# Side-chain changes in a minibinder against a bacterial TfoX/Sxy family protein

A lone phenylalanine on a loop marks one side of this site on a bacterial TfoX/Sxy family protein. Beside it lies a largely hydrophobic sheet bordered by charged residues.

Target sequence: MPYNEALAEKVRRALAGTEGLTEKKMFGGVAFLVDGAMCVGVDKDDLIVRCAKEETDALLAQEGVREFDLYGGRPMKGWLLLGPEATGTAAGFTAWIDFARGQALRPQKSAGRRPKTP

Starting minibinder, 93 residues: MSLKELMDLIVDALEAENIKLALKYFKMFLEEAEDYDPEFAKIMKKFYEEAIKLIDDDDDDDDDDDGKLFIFIMMMRKMFRLFMKVMKKKKNQ

This is the structural model for those sequences.
């Protein structure tokens, strides 16, 4: 399995009852979506969350928060990896799930919800 | 354009949340990769077909494609990791 199923189950239980929650599995991960908006991704033992692009550097300073990238050496602003040091405590896990839910429910102004250019 | 440059252009496009541009560069990447490793290019073509299917199911007029962006990003991440392994294997020959 390319992602930790127990971790995905923890996320599923923490998000249970969230209106509009859906799950989608893709290569190497699972996405939890709220009304089609990205909430939490699970990849291996990490969670993936969105943030405002301008908040990325500040959030990276928190314990267990790492750069998200596609192939190393090219991190993407507006995306974070949350490792076990960030999510391994009940308080940390709950706080990050609440953060992610809040991001998915907000207007996606700083997340660039509509970068449609020809 | 080099494979490295195309990878960087794909990342730039995805960071800008421009899925169509990222897909255009992904297609260019596939064409360049075909001569490099045809067996890997075959795997990538299947991923490309899934990406087209994911994106073409909704028109550009909908602004609620955030989940599709994430799914495409995860697909590209896996593809690039596999590609980096292929590059190492060819260098060891």
């Amino acid at each position: 399995m390319p992602y930790n199923e127990a971790l995905a189950e923890k996320v599923r239980r923490a998000l249970a009852g969230t209106e509009g929650l859906t799950e989608k599995k893709m290569f190497g991960g699972v996405a939890f979506l709220v009304d089609g908006a990205m909430c939490v991704g699970v990849d291996k033992d990490d969670l993936i969350v969105r943030c405002a692009k301008e908040e990325t550097d500040a959030l990276l300073a928190q314990e267990g928060v790492r750069e998200f990238d596609l192939y190393g050496g090219r991190p993407m602003k507006g995306w974070l990896l949350l490792g076990p040091e960030a999510t391994g405590t009940a308080a940390g896990f709950t706080a990050w799930i609440d953060f992610a839910r809040g991001q998915a429910l907000r207007p996606q102004k700083s997340a660039g919800r509509r970068p449609k250019t020809p | 354009m080099s494979l490295k440059e195309l990878m960087d252009l794909i990342v730039d496009a995805l960071e800008a949340e421009n899925i169509k541009l990222a897909l255009k560069y992904f297609k260019m990447f596939l064409e360049e990769a075909e001569d490099y490793d045809p067996e890997f290019a075959k795997i990538m073509k299947k991923f490309y077909e899934e990406a087209i299917k994911l994106i073409d199911d909704d028109d550009d007029d909908d602004d609620d494609d955030d989940g599709k962006l994430f799914i495409f990003i995860m697909m590209m991440r896996k593809m690039f990791r596999l590609f980096m392994k292929v590059m190492k294997k060819k260098k060891n020959q």

All structures were modelled, and all effects on binding were computed from them rather than measured. Each mutant was built on the running best and compared with it. Changes refer to the binder, and target residues are labelled as such.

## p.Phe70Leu + p.Arg81Tyr

The prediction for p.Phe70Leu + p.Arg81Tyr was a setback. In helix 4, Phe70 had lain against target Ala31, Met38, Gly41, Ile48 and Trp79. Leucine no longer reached Gly41 or Ile48, suggesting an underfilled pocket. Tyr81 removed a like charge near target Lys44 and touched target Met1.

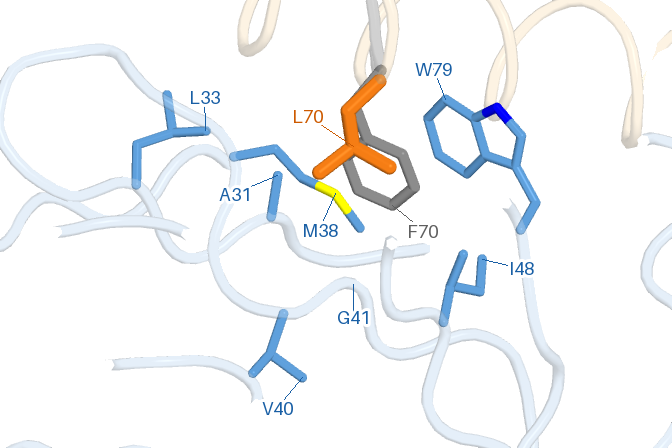
p.Phe70Leu near target Met38, Ile48 and Trp79, with the old side chain gray, the new one orange and target residues blue. Each close-up shows one of several predicted models, with close polar atoms joined by dashes; only those that persist from model to model count as bonds in the text.

## p.Ile73Phe + p.Arg77Met

This mutant was predicted to bind worse than the running best. Phe73, in helix 4, added target Leu70 to its hydrophobic partners. Uncharged Met77, however, lost arginine's salt bridge to target Asp43 and its hydrogen bond to the target Asp69 backbone, the likelier cost.

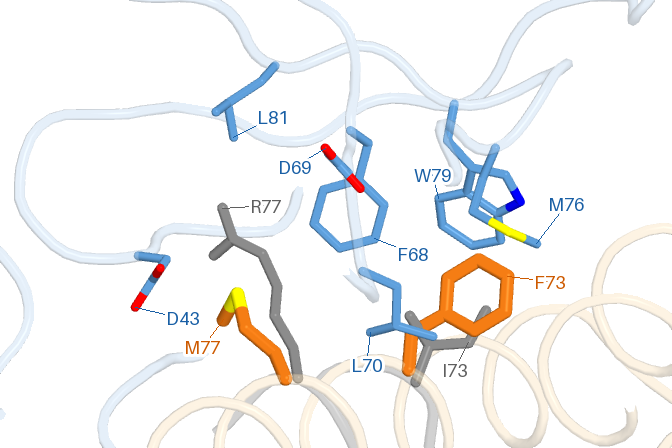
p.Ile73Phe + p.Arg77Met with target Asp43, Phe68, Asp69 and Leu70.

## p.Glu15Gln + p.Asp61Ser

With p.Glu15Gln + p.Asp61Ser, predicted affinity rose, and the mutant became the running best. Gln15, in helix 1, kept glutamate's contacts with target Lys53, Met76 and Lys77, while loop position 61 had no steady partner before or after. Binder Asp58 newly touched target Lys24, but the contacts offered no clear explanation.

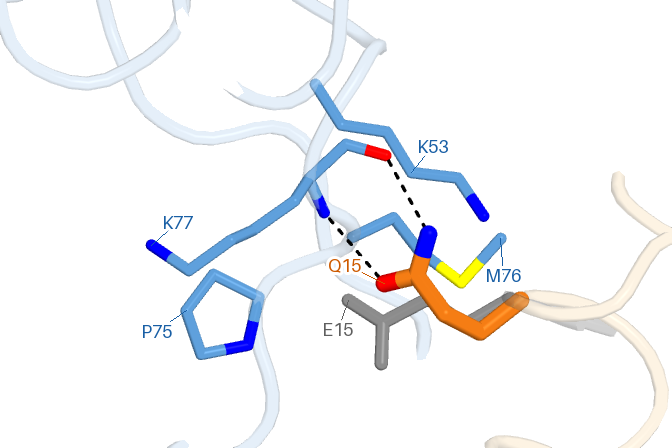
p.Glu15Gln with target Lys53, Met76 and Lys77.

## p.Leu54Val + p.Asp65Ile + p.Leu69Val

In the model, these changes weakened binding. The shorter Val54, in helix 3, lost leucine's contact with target Met26, and marginal contacts at helix 4 positions 65 and 69 dwindled. The binder also shifted and helix 1 exchanged hydrogen bonds, obscuring any single cause.

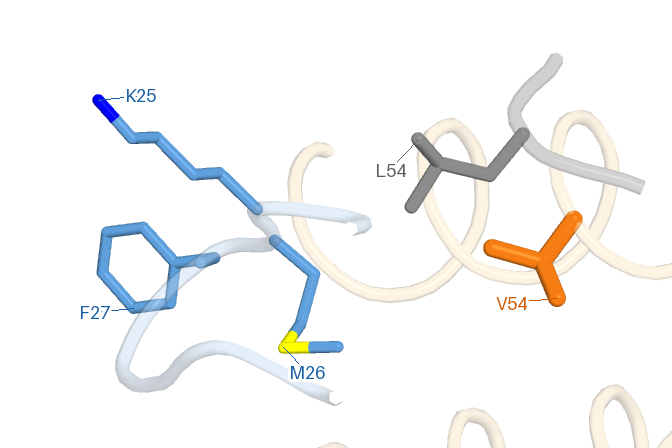
p.Leu54Val with target Lys25, Met26 and Phe27.

## p.Leu14Glu + p.Phe80Ile

This mutant looked like a worse binder than the running best in the prediction. Glu14 put a helix 1 charge beside hydrophobic target Leu70 and Met76, probably a poor match. Ile80, in helix 4, kept target Tyr71 but lost Leu70, and binder Asp8 lost its hydrogen bond to that tyrosine.

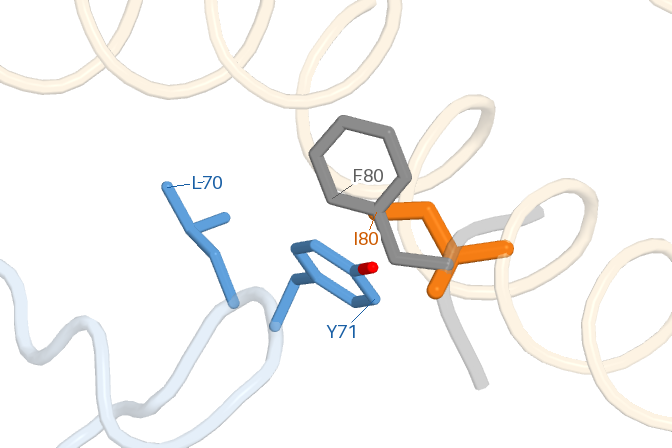
p.Phe80Ile with target Leu70 and Tyr71.

## p.Asp63Glu + p.Gly67Leu + p.Ile73Met

The modelled interaction was favoured under these changes, which were carried forward. In helix 4, Gly67 had offered only a backbone hydrogen bond to target Gly36, whereas leucine lay against target Lys24, Leu33 and Met38. Met73 added target Leu70 to Phe68, Met76 and Trp79, and loop residue Glu63 stayed peripheral. Greater hydrophobic burial plausibly helped, though no change was isolated.

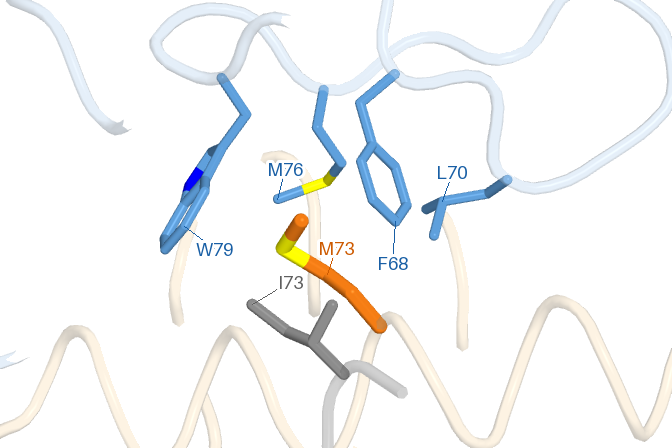
p.Ile73Met with target Phe68, Leu70, Met76 and Trp79.

## p.Phe47Leu + p.Ala51Met

The computed result for p.Phe47Leu + p.Ala51Met was neutral, and neither change was kept. Both helix 3 positions still touched target Phe27, which apparently accepted differently shaped hydrophobic neighbours.

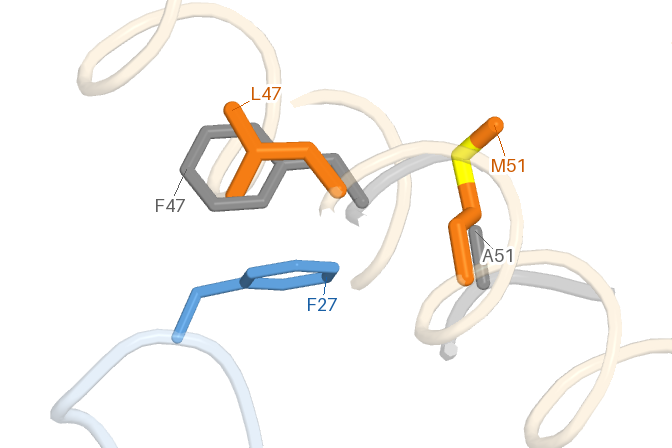
p.Phe47Leu + p.Ala51Met with target Phe27.

## p.Leu54Glu + p.Phe80Ile

This mutant was predicted to bind as well as the running best, which stayed in place. Glu54 added a salt bridge to target Lys24, which leucine had merely touched, and Ile80 retained target Tyr71. Exposed ion pairs often gain little because they compete with water.

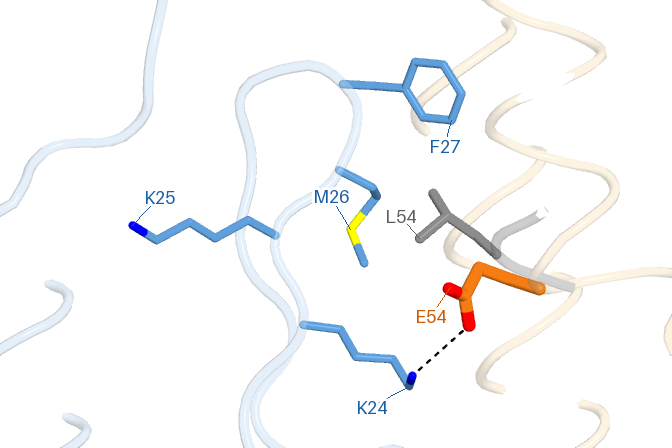
p.Leu54Glu with target Lys24 and Met26.

## p.Asp12Gly + p.Asp64Pro + p.Phe80Leu

Predicted affinity held steady with these changes, and they were not adopted. Gly12, in helix 1, gave up a salt bridge to target Arg74, and loop residue Pro64 lost a hydrogen bond to the target Met38 backbone. Leu80 added target Leu70 alongside Tyr71. The lost bonds were apparently dispensable or compensated.

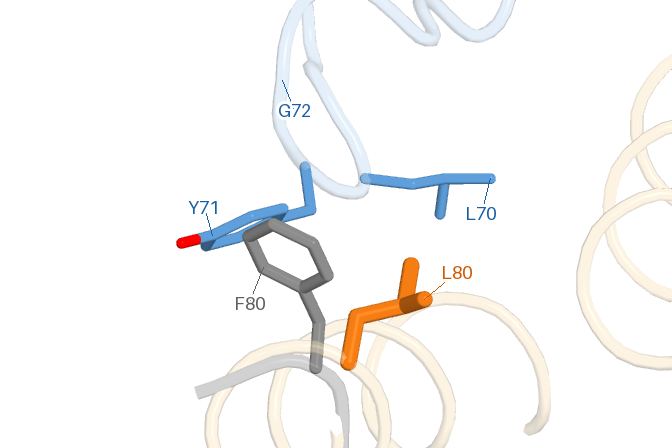
p.Phe80Leu with target Leu70 and Tyr71.

## p.Leu14Val + p.Lys78Arg

On this prediction, p.Leu14Val + p.Lys78Arg made no difference and was set aside. Valine still met target Leu70 and Met76, and arginine, in helix 4, lay against target Phe27 as lysine had. Both changes preserved the local chemistry.

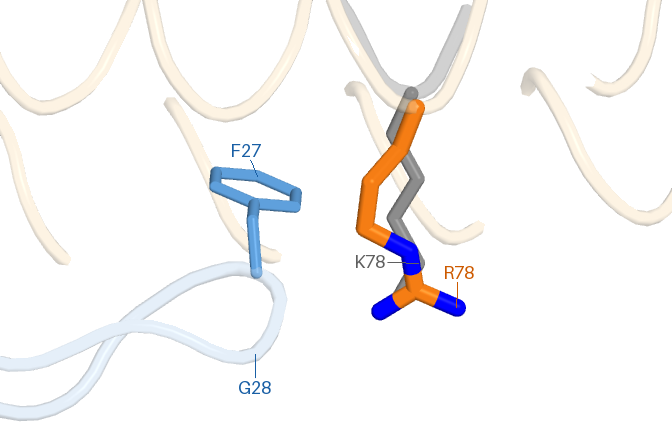
p.Lys78Arg with target Phe27 and Gly28.

## p.Lys4Gly + p.Leu14Phe

This mutant looked neither better nor worse in the model, leaving the running best unchanged. Lys4, in helix 1, had only grazed target Tyr71, so glycine removed little. Phe14 met target Leu70 and Met76 more loosely than leucine despite its bulk.

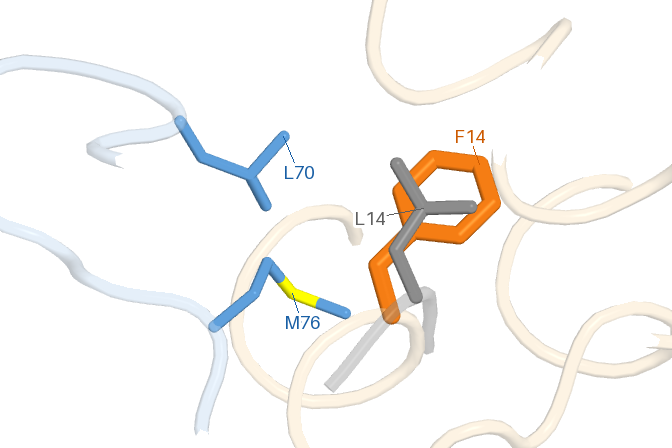
p.Leu14Phe with target Leu70 and Met76.

## p.Lys4Met + p.Glu50Gln

The computed interaction was unaffected by p.Lys4Met + p.Glu50Gln, and neither was retained. Met4 remained at the fringe of target Tyr71, and Gln50, in helix 3, touched target Phe27 as glutamate had. Neither original charge had formed a salt bridge with the target.

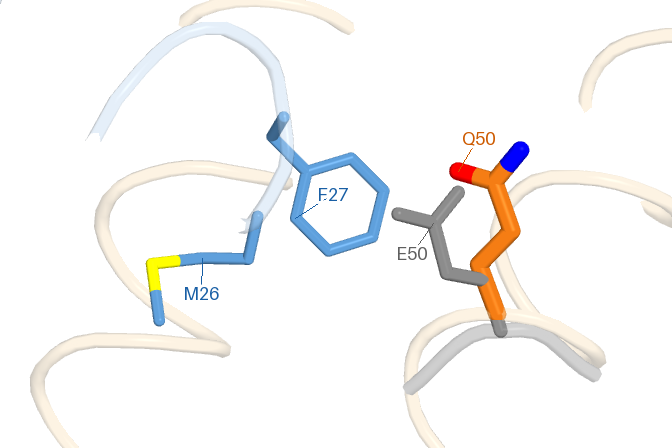
p.Glu50Gln with target Met26 and Phe27.

## p.Asp66Gly + p.Phe80Lys

The prediction for p.Asp66Gly + p.Phe80Lys was neutral, so the running best stood. Gly66, in helix 4, lost a salt bridge to target Arg50 and most contact with target Met38 and Trp79. Binder Asp64 took over the bridge, and Lys80 paired with target Asp69 while still touching Tyr71, possibly offsetting the loss.

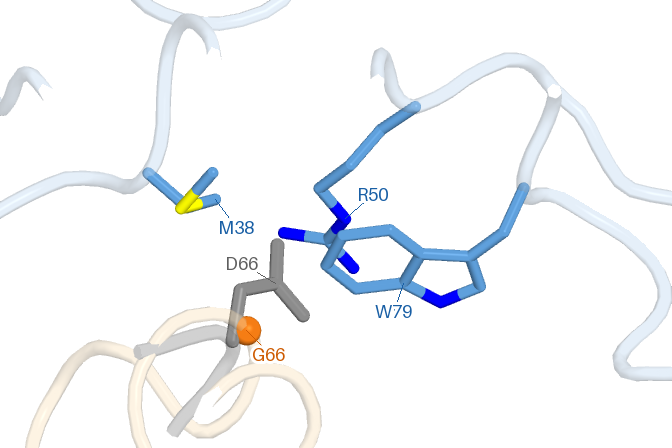
p.Asp66Gly with target Met38, Arg50 and Trp79.

## p.Asp66Gln + p.Phe70Met + p.Met75Leu

This mutant was predicted to bind far worse than the running best. Met70 lost the ring's contacts with target Met26, Ala31 and Ile48, again suggesting an underfilled pocket. Gln66 and binder Glu17 both lost salt bridges to target Arg50, while Leu75, in helix 4, stayed against target Phe27.

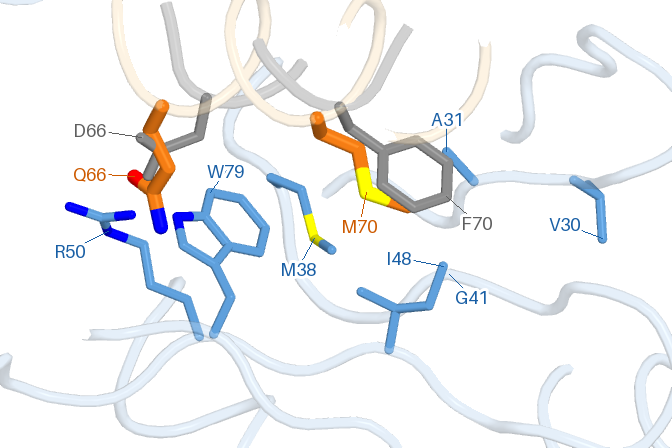
p.Asp66Gln + p.Phe70Met with target Ala31, Met38, Ile48 and Arg50.

## p.Leu69His + p.Met75Ile + p.Phe80Leu

With these changes, predicted affinity fell sharply. Leu69 had rested on target Met76 and Trp79, whereas the more polar histidine only brushed Trp79. Ile75 and Leu80 kept target Phe27 and Tyr71, respectively. Because Leu80 had appeared in a neutral mutant, positions 69 and 75 were the likelier causes.

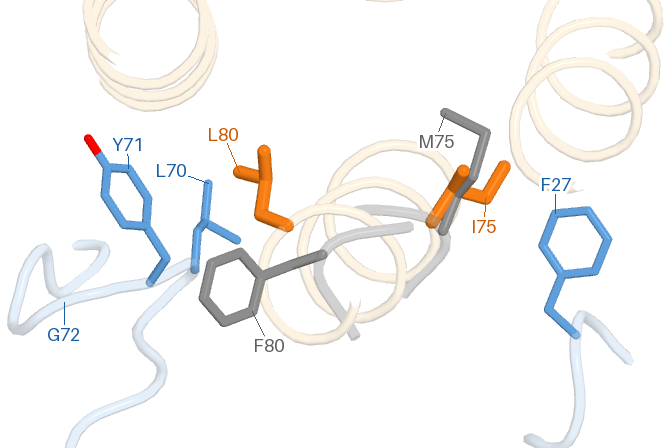
p.Met75Ile + p.Phe80Leu with target Phe27 and Tyr71.

## p.Asp12Arg + p.Ala51Arg

In the model, p.Asp12Arg + p.Ala51Arg strengthened binding and became the running best. Arg51 kept alanine's contact with target Phe27 and added a hydrogen bond to the target Lys25 backbone, while binder Ile52 also met Phe27. Arg12 lost the bridge to target Arg74 and found no steady partner, making position 51 the more plausible contributor.

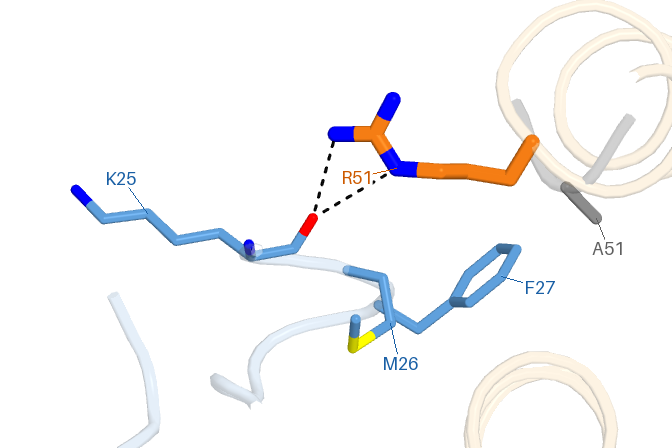
p.Ala51Arg with target Lys25, Met26 and Phe27.

## p.Glu17Pro + p.Asp66Ile

This mutant looked like a far worse binder in the prediction. Loop residue Glu17 had formed salt bridges with target Arg50 and Lys53, and Asp66 with target Arg50 and Lys109. Proline made no steady contact and isoleucine kept only packing, probably leaving this basic patch poorly compensated.

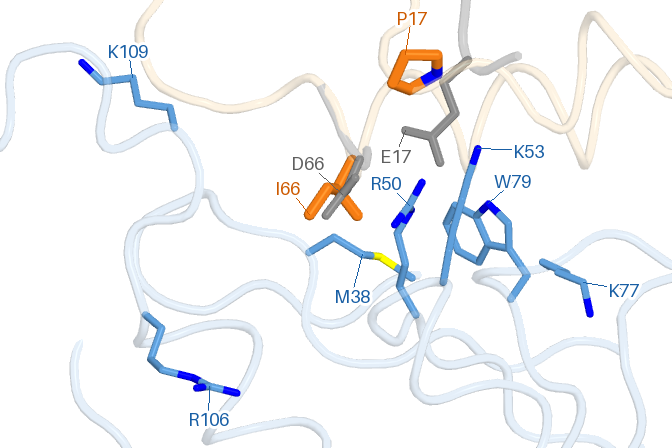
p.Glu17Pro + p.Asp66Ile with target Arg50, Lys53 and Lys109.

## p.Leu14Ile + p.Arg77Phe + p.Phe80Tyr

The modelled interaction was strongly disfavoured under these changes. Ile14 added target Leu70 alongside Met76, and Tyr80 retained target Tyr71. Phe77 kept only target Phe68, losing arginine's links to Asp43, Asp69 and Leu70. As with Met77, the missing polar bonds were the likeliest cause.

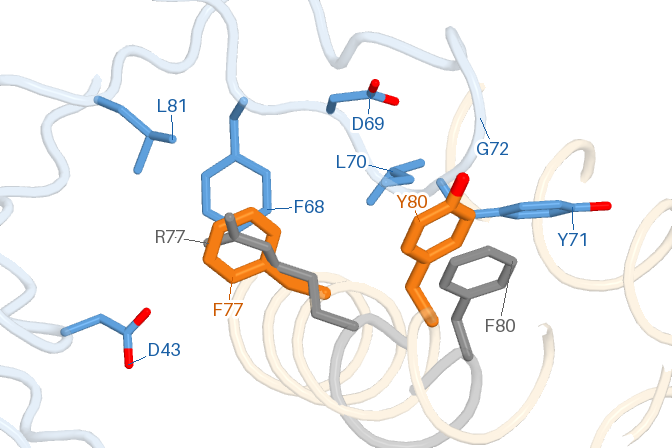
p.Arg77Phe + p.Phe80Tyr with target Asp43, Phe68, Asp69 and Tyr71.

## The final design and what the predictions favoured

The best design carried p.Asp12Arg + p.Glu15Gln + p.Ala51Arg + p.Asp61Ser + p.Asp63Glu + p.Gly67Leu + p.Ile73Met. It was predicted to bind far better than the start, with a confidently modelled interface.

Final sequence: MSLKELMDLIVRALQAENIKLALKYFKMFLEEAEDYDPEFAKIMKKFYEERIKLIDDDDDSDEDDDLKLFIFMMMMRKMFRLFMKVMKKKKNQ

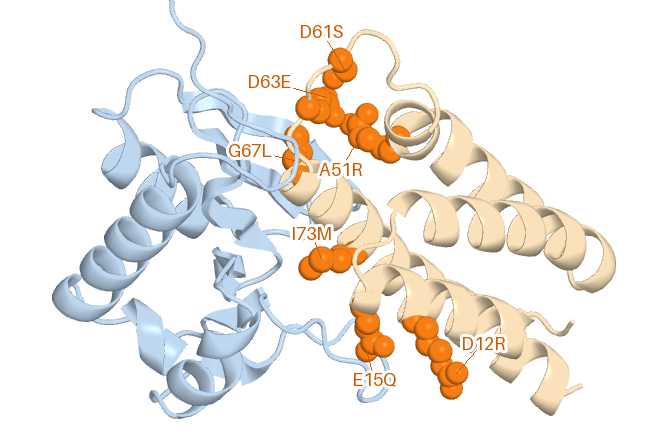
The final complex, with the target pale blue, the binder pale orange and side chains that differ from the start as orange spheres.

Because changes came in groups, individual roles remained inferences. The predictions favoured a hydrophobic face on binder helix 4: an aromatic ring at 70 filling the pocket by target Ile48 and Trp79, leucines at 67 and 69, and methionine at 73. Around target Phe27, they favoured a long side chain at binder 51 able to bond to the nearby backbone. Both mutants that replaced binder Met75 fared far worse, although its contact with that ring persisted.

Charge was favoured at the borders, with binder Arg77 facing target Asp43 and acidic residues at 17 and 66 facing target Arg50. Binder positions 4, 12 and 80 tolerated varied side chains, and 14 accepted valine or phenylalanine. The predictions argued against shrinking residue 70, putting polar residues at 14 or 69, making 77 hydrophobic, or leaving target Arg50 without an acidic partner.